Editing a minibinder against a Methylobacterium cytochrome P460 domain-containing protein

Let's begin with the surface our binder covers: a short helical stretch of the target, the loops on either side of it, and some neighbouring strands and loop residues. The target is a cytochrome P460 domain-containing protein from Methylobacterium, and the binder is a helical miniprotein of 69 residues.

Here is the target: MLAQQVRSANVAETPRASVGLVDVAGTMRLPLDYRAAYQFLGTWAVASDTVPGSKEMHTVYVSPGAIDEYRANGRFKNGTVLVKEVFNAESEDMTTGRVSRAAGLAGWFMMVKDDRGSYPGNPLWGDGWGWAWFDKGSPDKTKTLDYRQECLGCHTPAQATDWLYVKGYPVLAR

And here is the starting binder: GIDWDEVRDLVDGDPEAIRLFERLDRLSEEYARLFLAQRRAGRRLGIDISARRFLRVLIKHAEEQQAAQ

Structure prediction before any mutation:
């Protein structure tokens, strides 16, 4: 069966959820259907330093089945894809109080689980992940040049939880 | 060495951020390098992260790492 052959090819050496998103050289592209195809994982509100409310709202999605896999095994499996939307935020008083909401999109941050060292020498791959930022103006080509310089400053404090701030994702706890 | 002119530039001359960076550098050379790399990347990518908050988070984790040793 064609579906079975596709699944067999994906299981052999290719990350499952990342099929079609990563080429043989390790070049990543954003899964543009993520809002329809992925699971909502969680949200973050980044406080403004200058006005009451948030300056950014982040929404995180993860490839299908990944939440159940994490709950069962305590980790995401190879080929799992995370997409973080980064929105500027606007704040105003409403009947429920001071509220902040997503406004203009700034871009996306993408991570792809790879625990096999699949792309040696590629500066976007390492520490068990592929790492990519996409500006809203360039959704088809990452601006990331080197994850060690551009991503690890923010993620190293989360190394003990596989480079992810999982306390922001209560759905992952059993 | 630390290029202190670069440090001052990357935190926009903020004296509190400079003092926090000096503390971080004493606690962890690795985290000090990660802070500077992120500041350079943020300028290239237009990412706005508070230098003071970022330094305080890294200091806390560096202190926790030291206590575990």
């Amino acid at each position: 069966m064609l579906a079975q052959q596709v699944r067999s090819a994906n299981v052999a050496e290719t990350p499952r959820a990342s099929v079609g998103l990563v080429d043989v050289a390790g070049t990543m592209r954003l899964p543009l259907d993520y809002r329809a195809a992925y699971q909502f994982l969680g949200t973050w509100a980044v406080a403004s330093d200058t006005v009451p409310g948030s300056k950014e709202m982040h929404t995180v999605y993860v490839s299908p089945g990944a939440i159940d896999e994490y709950r069962a095994n305590g980790r995401f499996k190879n080929g799992t894809v995370l997409v973080k939307e980064v929105f500027n935020a606007e704040s105003e008083d409403m009947t429920t109080g001071r509220v902040s909401r997503a406004a203009g999109l700034a871009g996306w941050f993408m991570m792809v689980k790879d625990d096999r060292g699949s792309y040696p020498g590629n500066p976007l791959w390492g520490d068990g992940w592929g790492w990519a930022w996409f500006d809203k103006g360039s959704p088809d080509k990452t601006k990331t040049l080197d994850y060690r310089q551009e991503c690890l400053g923010c993620h190293t404090p989360a190394q003990a939880t596989d480079w992810l701030y999982v306390k922001g994702y209560p759905v992952l706890a059993r | 060495g630390i290029d202190w002119d670069e440090v001052r530039d990357l935190v926009d001359g903020d004296p509190e951020a400079i003092r926090l960076f000096e503390r971080l550098d004493r606690l962890s050379e690795e985290y000090a390098r990660l802070f500077l790399a992120q500041r350079r990347a943020g300028r290239r990518l237009g990412i706005d992260i508070s230098a003071r908050r970022f330094l305080r988070v890294l200091i806390k984790h560096a202190e926790e790492q030291q206590a575990a040793q």

Every structure here is predicted, and every binding outcome is inferred from those models, with nothing measured.

At the outset, the binder's third helix lies along the target from Lys143 to Thr156. In the following loop, binder Asp48 pairs with target Lys55, and the fourth helix reaches target Asp49, Gly153, Cys154 and Pro157. Each round makes one edit to the best design so far, which I'll call the parent sequence.

Round 1. The binder with His61 changed to Leu should bind less avidly than the parent sequence, the prediction says. Position 61 sits in the fourth helix, where either side chain rests against target Pro157, but binder Phe54 now loses touch with target Cys154. Perhaps a branched aliphatic group is a poor substitute for a flat, polar ring. We keep His61.

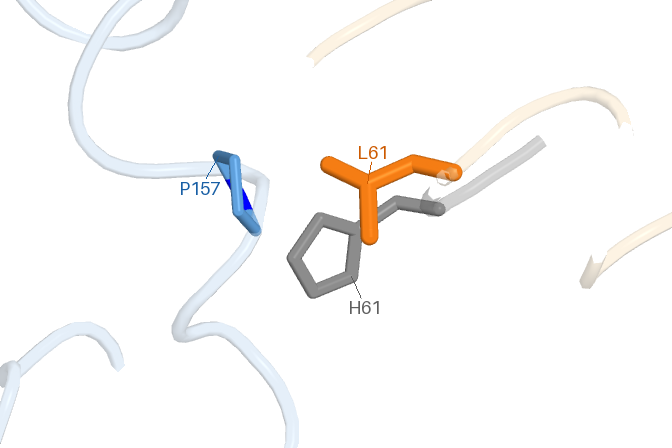
His61 to Leu beside target Pro157, with the old side chain in gray, the new one in orange and the target in blue. These views use one predicted model apiece and draw its polar contacts as dashes; a bond that most other predictions lack is treated as absent in the text.

Round 2. In the His61 to Met variant, the predicted interaction is weakened. The flexible methionine reaches target Thr156 as well as Pro157, while binder Tyr31 gives up its own contact with Thr156. The new contact may therefore be only a trade, and histidine stays.

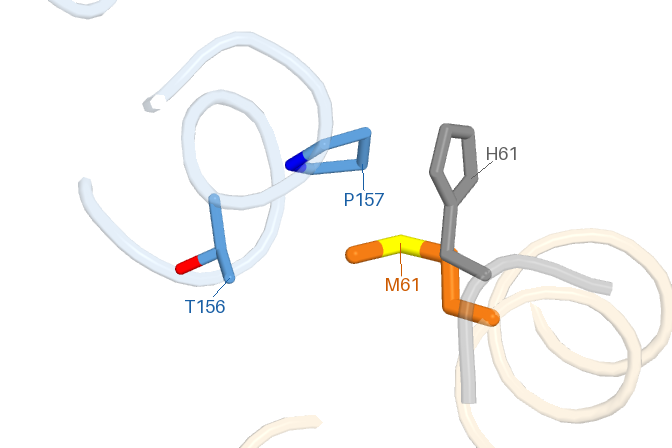
His61 to Met, with target Thr156 and Pro157.

Round 3. Next comes Leu45 to Tyr, and the computed verdict is an improved binder. From the third helix, leucine meets only target Lys143. Tyrosine keeps that contact, adds target Phe109, Trp133 and Glu150, and hydrogen-bonds to Thr144 and Glu150. Binder Gln38 also gains hydrogen bonds to the target backbone at Gly153 and Cys154. A ring tipped with a hydroxyl seems well matched to this partly aromatic, partly polar patch. We carry Tyr45 forward.

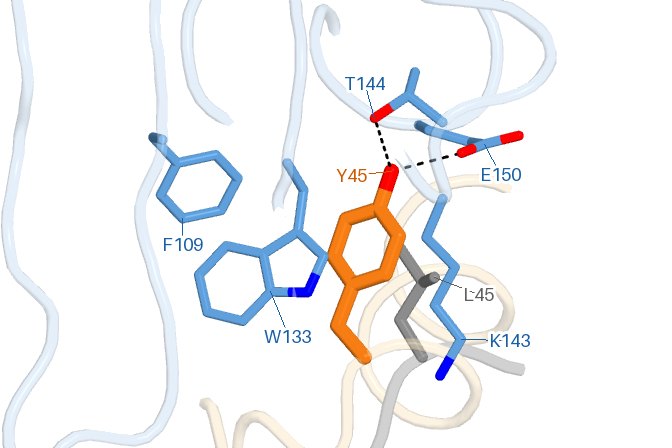
Leu45 to Tyr, with target Phe109, Trp133, Lys143, Thr144 and Glu150.

Round 4. The Arg44 to Gln variant shows much poorer predicted binding. This third-helix arginine forms a salt bridge with target Glu150 and hydrogen-bonds to the backbone of Lys143. Glutamine, shorter and neutral, only grazes Lys143. Nearby, binder Tyr45 loses target Phe109 and Thr144, and binder Gln38 loses its bond to Cys154, which suggests that arginine also steadies its neighbours. Arg44 stays.

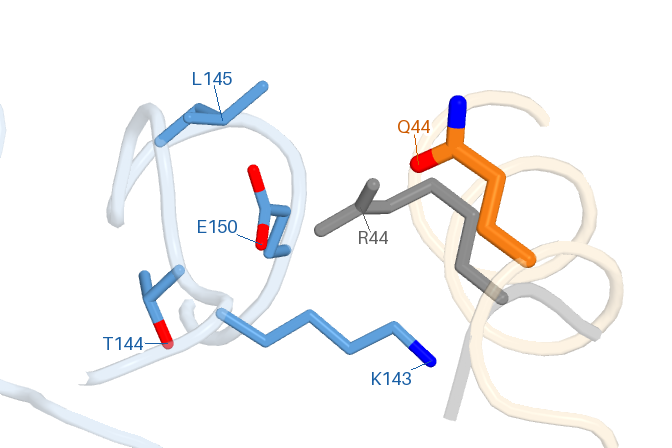
Arg44 to Gln, with target Lys143, Thr144, Leu145 and Glu150.

Round 5. Gln38 to Asp leaves us with what is predicted to be a far weaker binder. Glutamine, in the third helix, hydrogen-bonds to the target backbone at Glu150, Gly153 and Cys154. With aspartate, the binder cannot be placed reliably, so I have no new contacts to describe. Aspartate is shorter, negatively charged and lacks the amide's hydrogen-bond donor, any of which could matter. We keep Gln38.

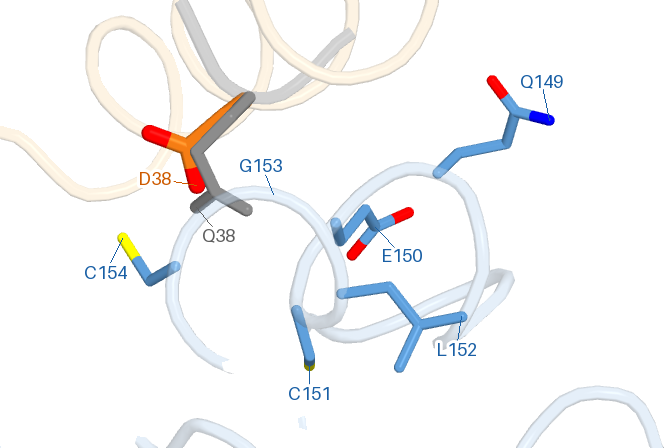
Gln38 to Asp, with the target stretch from Gln149 to Cys154.

Round 6. The His61 to Ile variant is expected to engage the target less strongly than the parent sequence does. Isoleucine lies against target Pro157 just as histidine does, but binder Leu58 loses its contact with that proline. As with leucine and methionine, a greasy side chain touching Pro157 is apparently not enough, and we drop the edit.

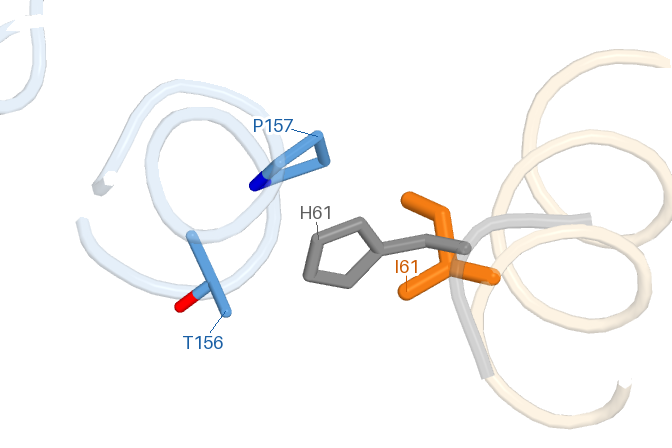
His61 to Ile, with target Thr156 and Pro157.

Round 7. With Leu34 changed to Tyr, the binder is predicted to bind far less avidly than the parent sequence. This third-helix leucine only brushes target Arg148, Leu152, Gly153 and Thr156, and the tyrosine variant yields no trustworthy arrangement of the complex. My inference is that light contact need not mean spare room for a larger ring. Leu34 remains.

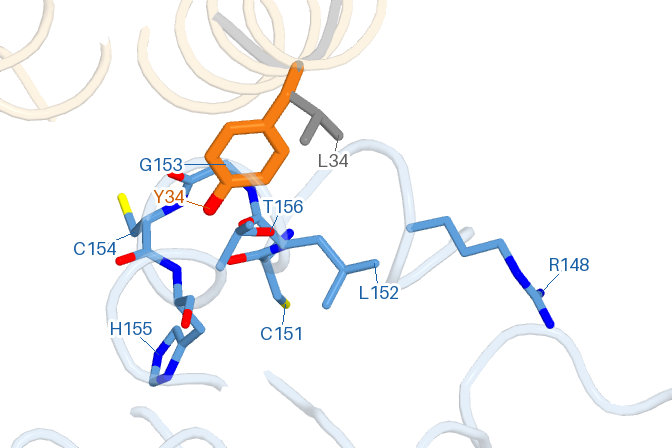
Leu34 to Tyr, with the variant overlaid on the earlier design's pose, beside target Arg148 and Cys151 through Thr156.

Round 8. In the Tyr45 to Ser variant, the modelled interaction is greatly weakened. Serine just skims target Lys143, giving up tyrosine's contacts with Phe109, Trp133, Thr144 and Glu150. Binder Gln38 also loses its bonds to target Gly153 and Cys154. A hydroxyl seems of little use without the ring that carries it across the gap, so Tyr45 stays.

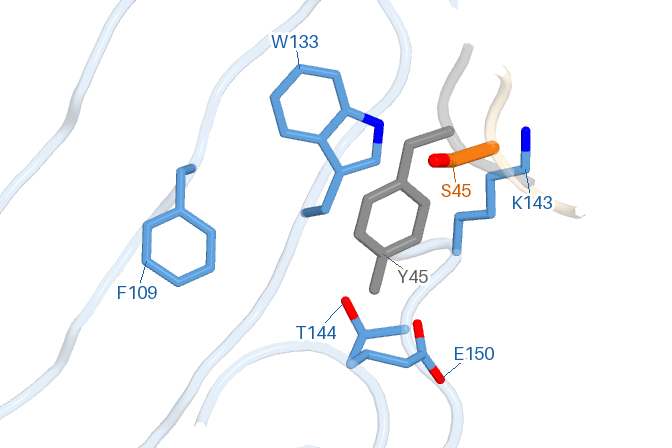
Tyr45 to Ser, with target Phe109, Trp133, Lys143, Thr144 and Glu150.

Round 9. For Tyr45 to Trp, the computed verdict is an impaired binder. Of tyrosine's partners, tryptophan keeps only target Glu150, with no hydrogen bond, and binder Gln38 loses its bond to target Cys154. The setback is smaller than with serine, but it suggests that this patch calls for tyrosine's particular shape and hydroxyl. We keep Tyr45.

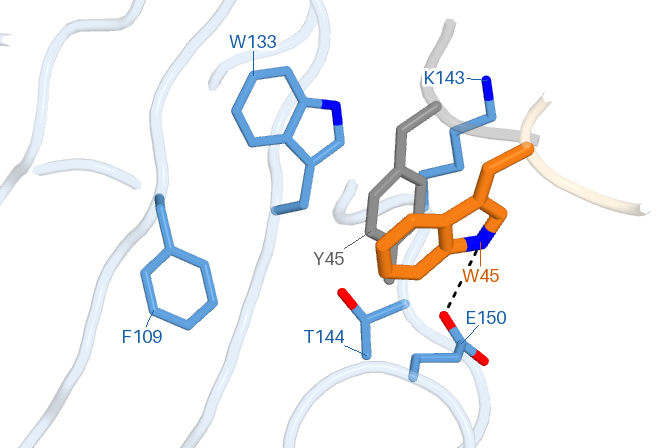
Tyr45 to Trp, with target Phe109, Trp133, Lys143, Thr144 and Glu150.

Round 10. The His61 to Tyr variant shows better predicted binding. Tyrosine retains histidine's contact with target Pro157, settles against Thr156 and hydrogen-bonds to that threonine's backbone. Recall that methionine touches both residues and still fares worse. The difference plausibly lies in the hydrogen bond, in the way aromatic rings stack on proline, or in both. Tyr61 joins the parent sequence.

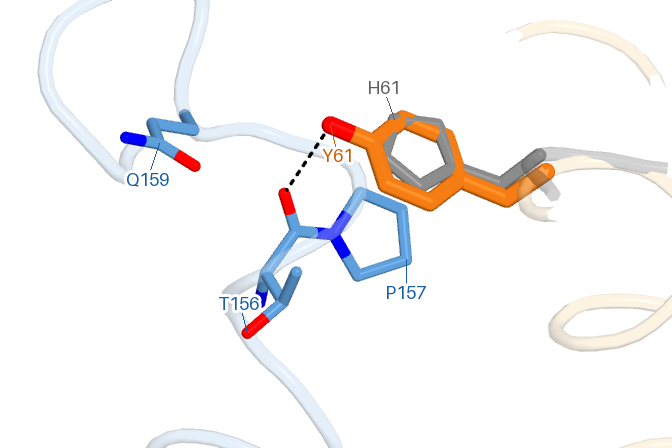
His61 to Tyr, with target Thr156, Pro157 and Gln159.

Round 11. Arg39 to Met gives us a stronger binder in the prediction. Neither residue at this third-helix position makes lasting contact with the target, although neighbouring Gln38 now touches target Cys151. The effect may be indirect, and the contacts don't fully explain it. We carry Met39 forward.

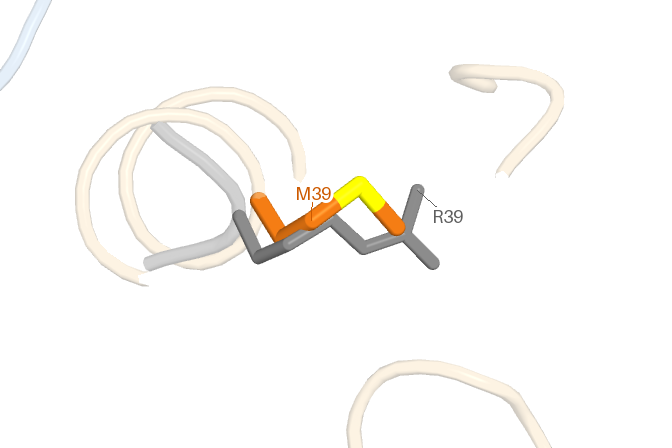
Arg39 to Met, with no target residue near enough to draw.

Round 12. The Trp4 to Tyr variant is expected to engage the target about as strongly as the parent sequence does. We are now in the first helix, where neither aromatic residue touches the target consistently, which probably explains the tolerance. With nothing gained, Trp4 stays.

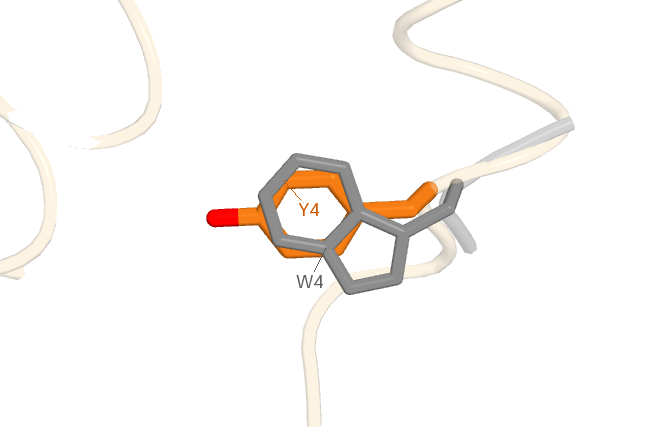
Trp4 to Tyr, with no target residue within drawing range.

Round 13. The binder with Ile59 changed to Val is predicted to bind about as avidly as the parent sequence. This position is in the fourth helix, but neither side chain has a regular partner on the target. Trimming one carbon seems to matter little, and we keep Ile59.

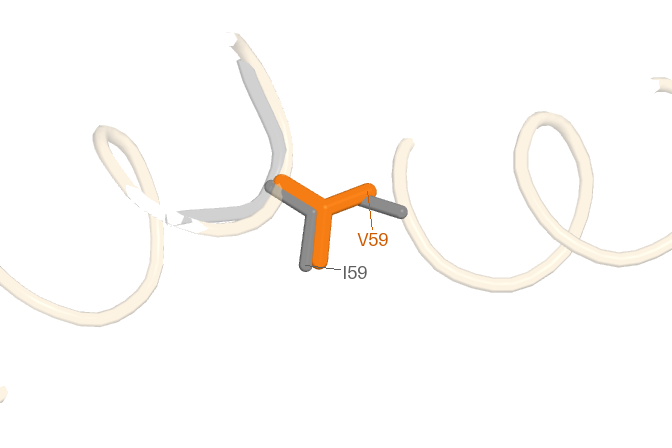
Ile59 to Val, with no target residue close enough to show.

Round 14. In the Arg44 to Gly variant, the predicted interaction is sharply weakened. Arginine's salt bridge to target Glu150 disappears, along with its contacts at Lys143 and Leu145. Binder Tyr31 and Leu34 pick up some packing, but Gln38 loses target Cys151 and its bond to Cys154, and Tyr45 loses its bond to Thr144. Glycine may loosen the helix, though the glutamine result points to lost charge and reach as the shared cause. Arg44 remains.

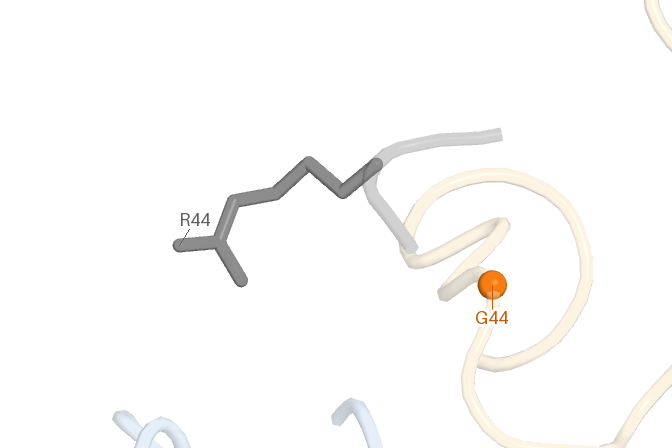
Arg44 to Gly, with the old binder overlaid on the new pose and no target residue near enough to draw.

Round 15. For Gln38 to Val, the computed verdict is a severely impaired binder. Valine still touches target Gly153 and Cys154, but cannot make glutamine's hydrogen bonds to the backbone. Although binder Leu34 gains target Gly153, binder Phe54 loses Gly153 and Cys154, and Tyr61 loses its bond to target Thr156. Taken with aspartate, this suggests that the amide and its reach are what count. We keep Gln38.

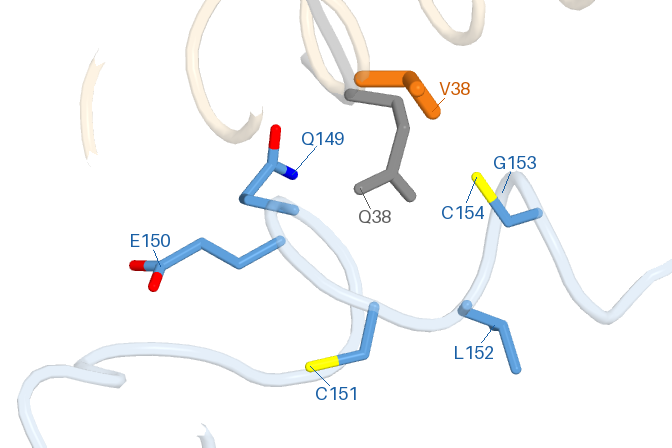
Gln38 to Val, with the target stretch from Gln149 to Cys154.

So the best design overall carries Leu45 to Tyr, His61 to Tyr and Arg39 to Met. It is predicted to bind far better than the starting design, and its interface is modelled with confidence.

Here is its sequence: GIDWDEVRDLVDGDPEAIRLFERLDRLSEEYARLFLAQMRAGRRYGIDISARRFLRVLIKYAEEQQAAQ

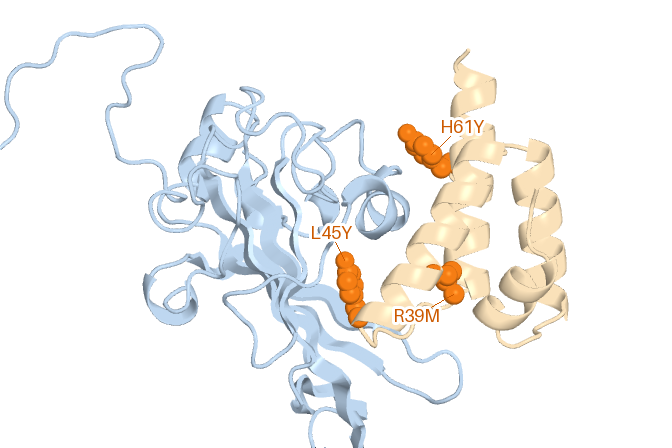
The whole final complex, with the target in pale blue, the binder in pale orange and the side chains that differ from the start as orange spheres.

What, then, does this target want? The predictions favor a cluster on the binder's third helix: an amide at 38 to hydrogen-bond to the target backbone, a long, positive arginine at 44 to pair with Glu150, and a tyrosine at 45 to lie against Phe109 and Trp133 while bonding to Thr144 and Glu150. On the fourth helix, they favor tyrosine at 61, against target Thr156 and Pro157. Methionine at 39 is also preferred, for unclear reasons. Binder Asp48 and Arg53 form salt bridges with target Lys55 and Asp49, respectively, though no edit tests their worth.

Conservative edits at binder positions 4 and 59 make little predicted difference. What the predictions tell us to avoid is aspartate or valine at 38, a shorter, neutral residue at 44, serine or tryptophan at 45, an aliphatic side chain at 61, and the bulk of tyrosine at 34.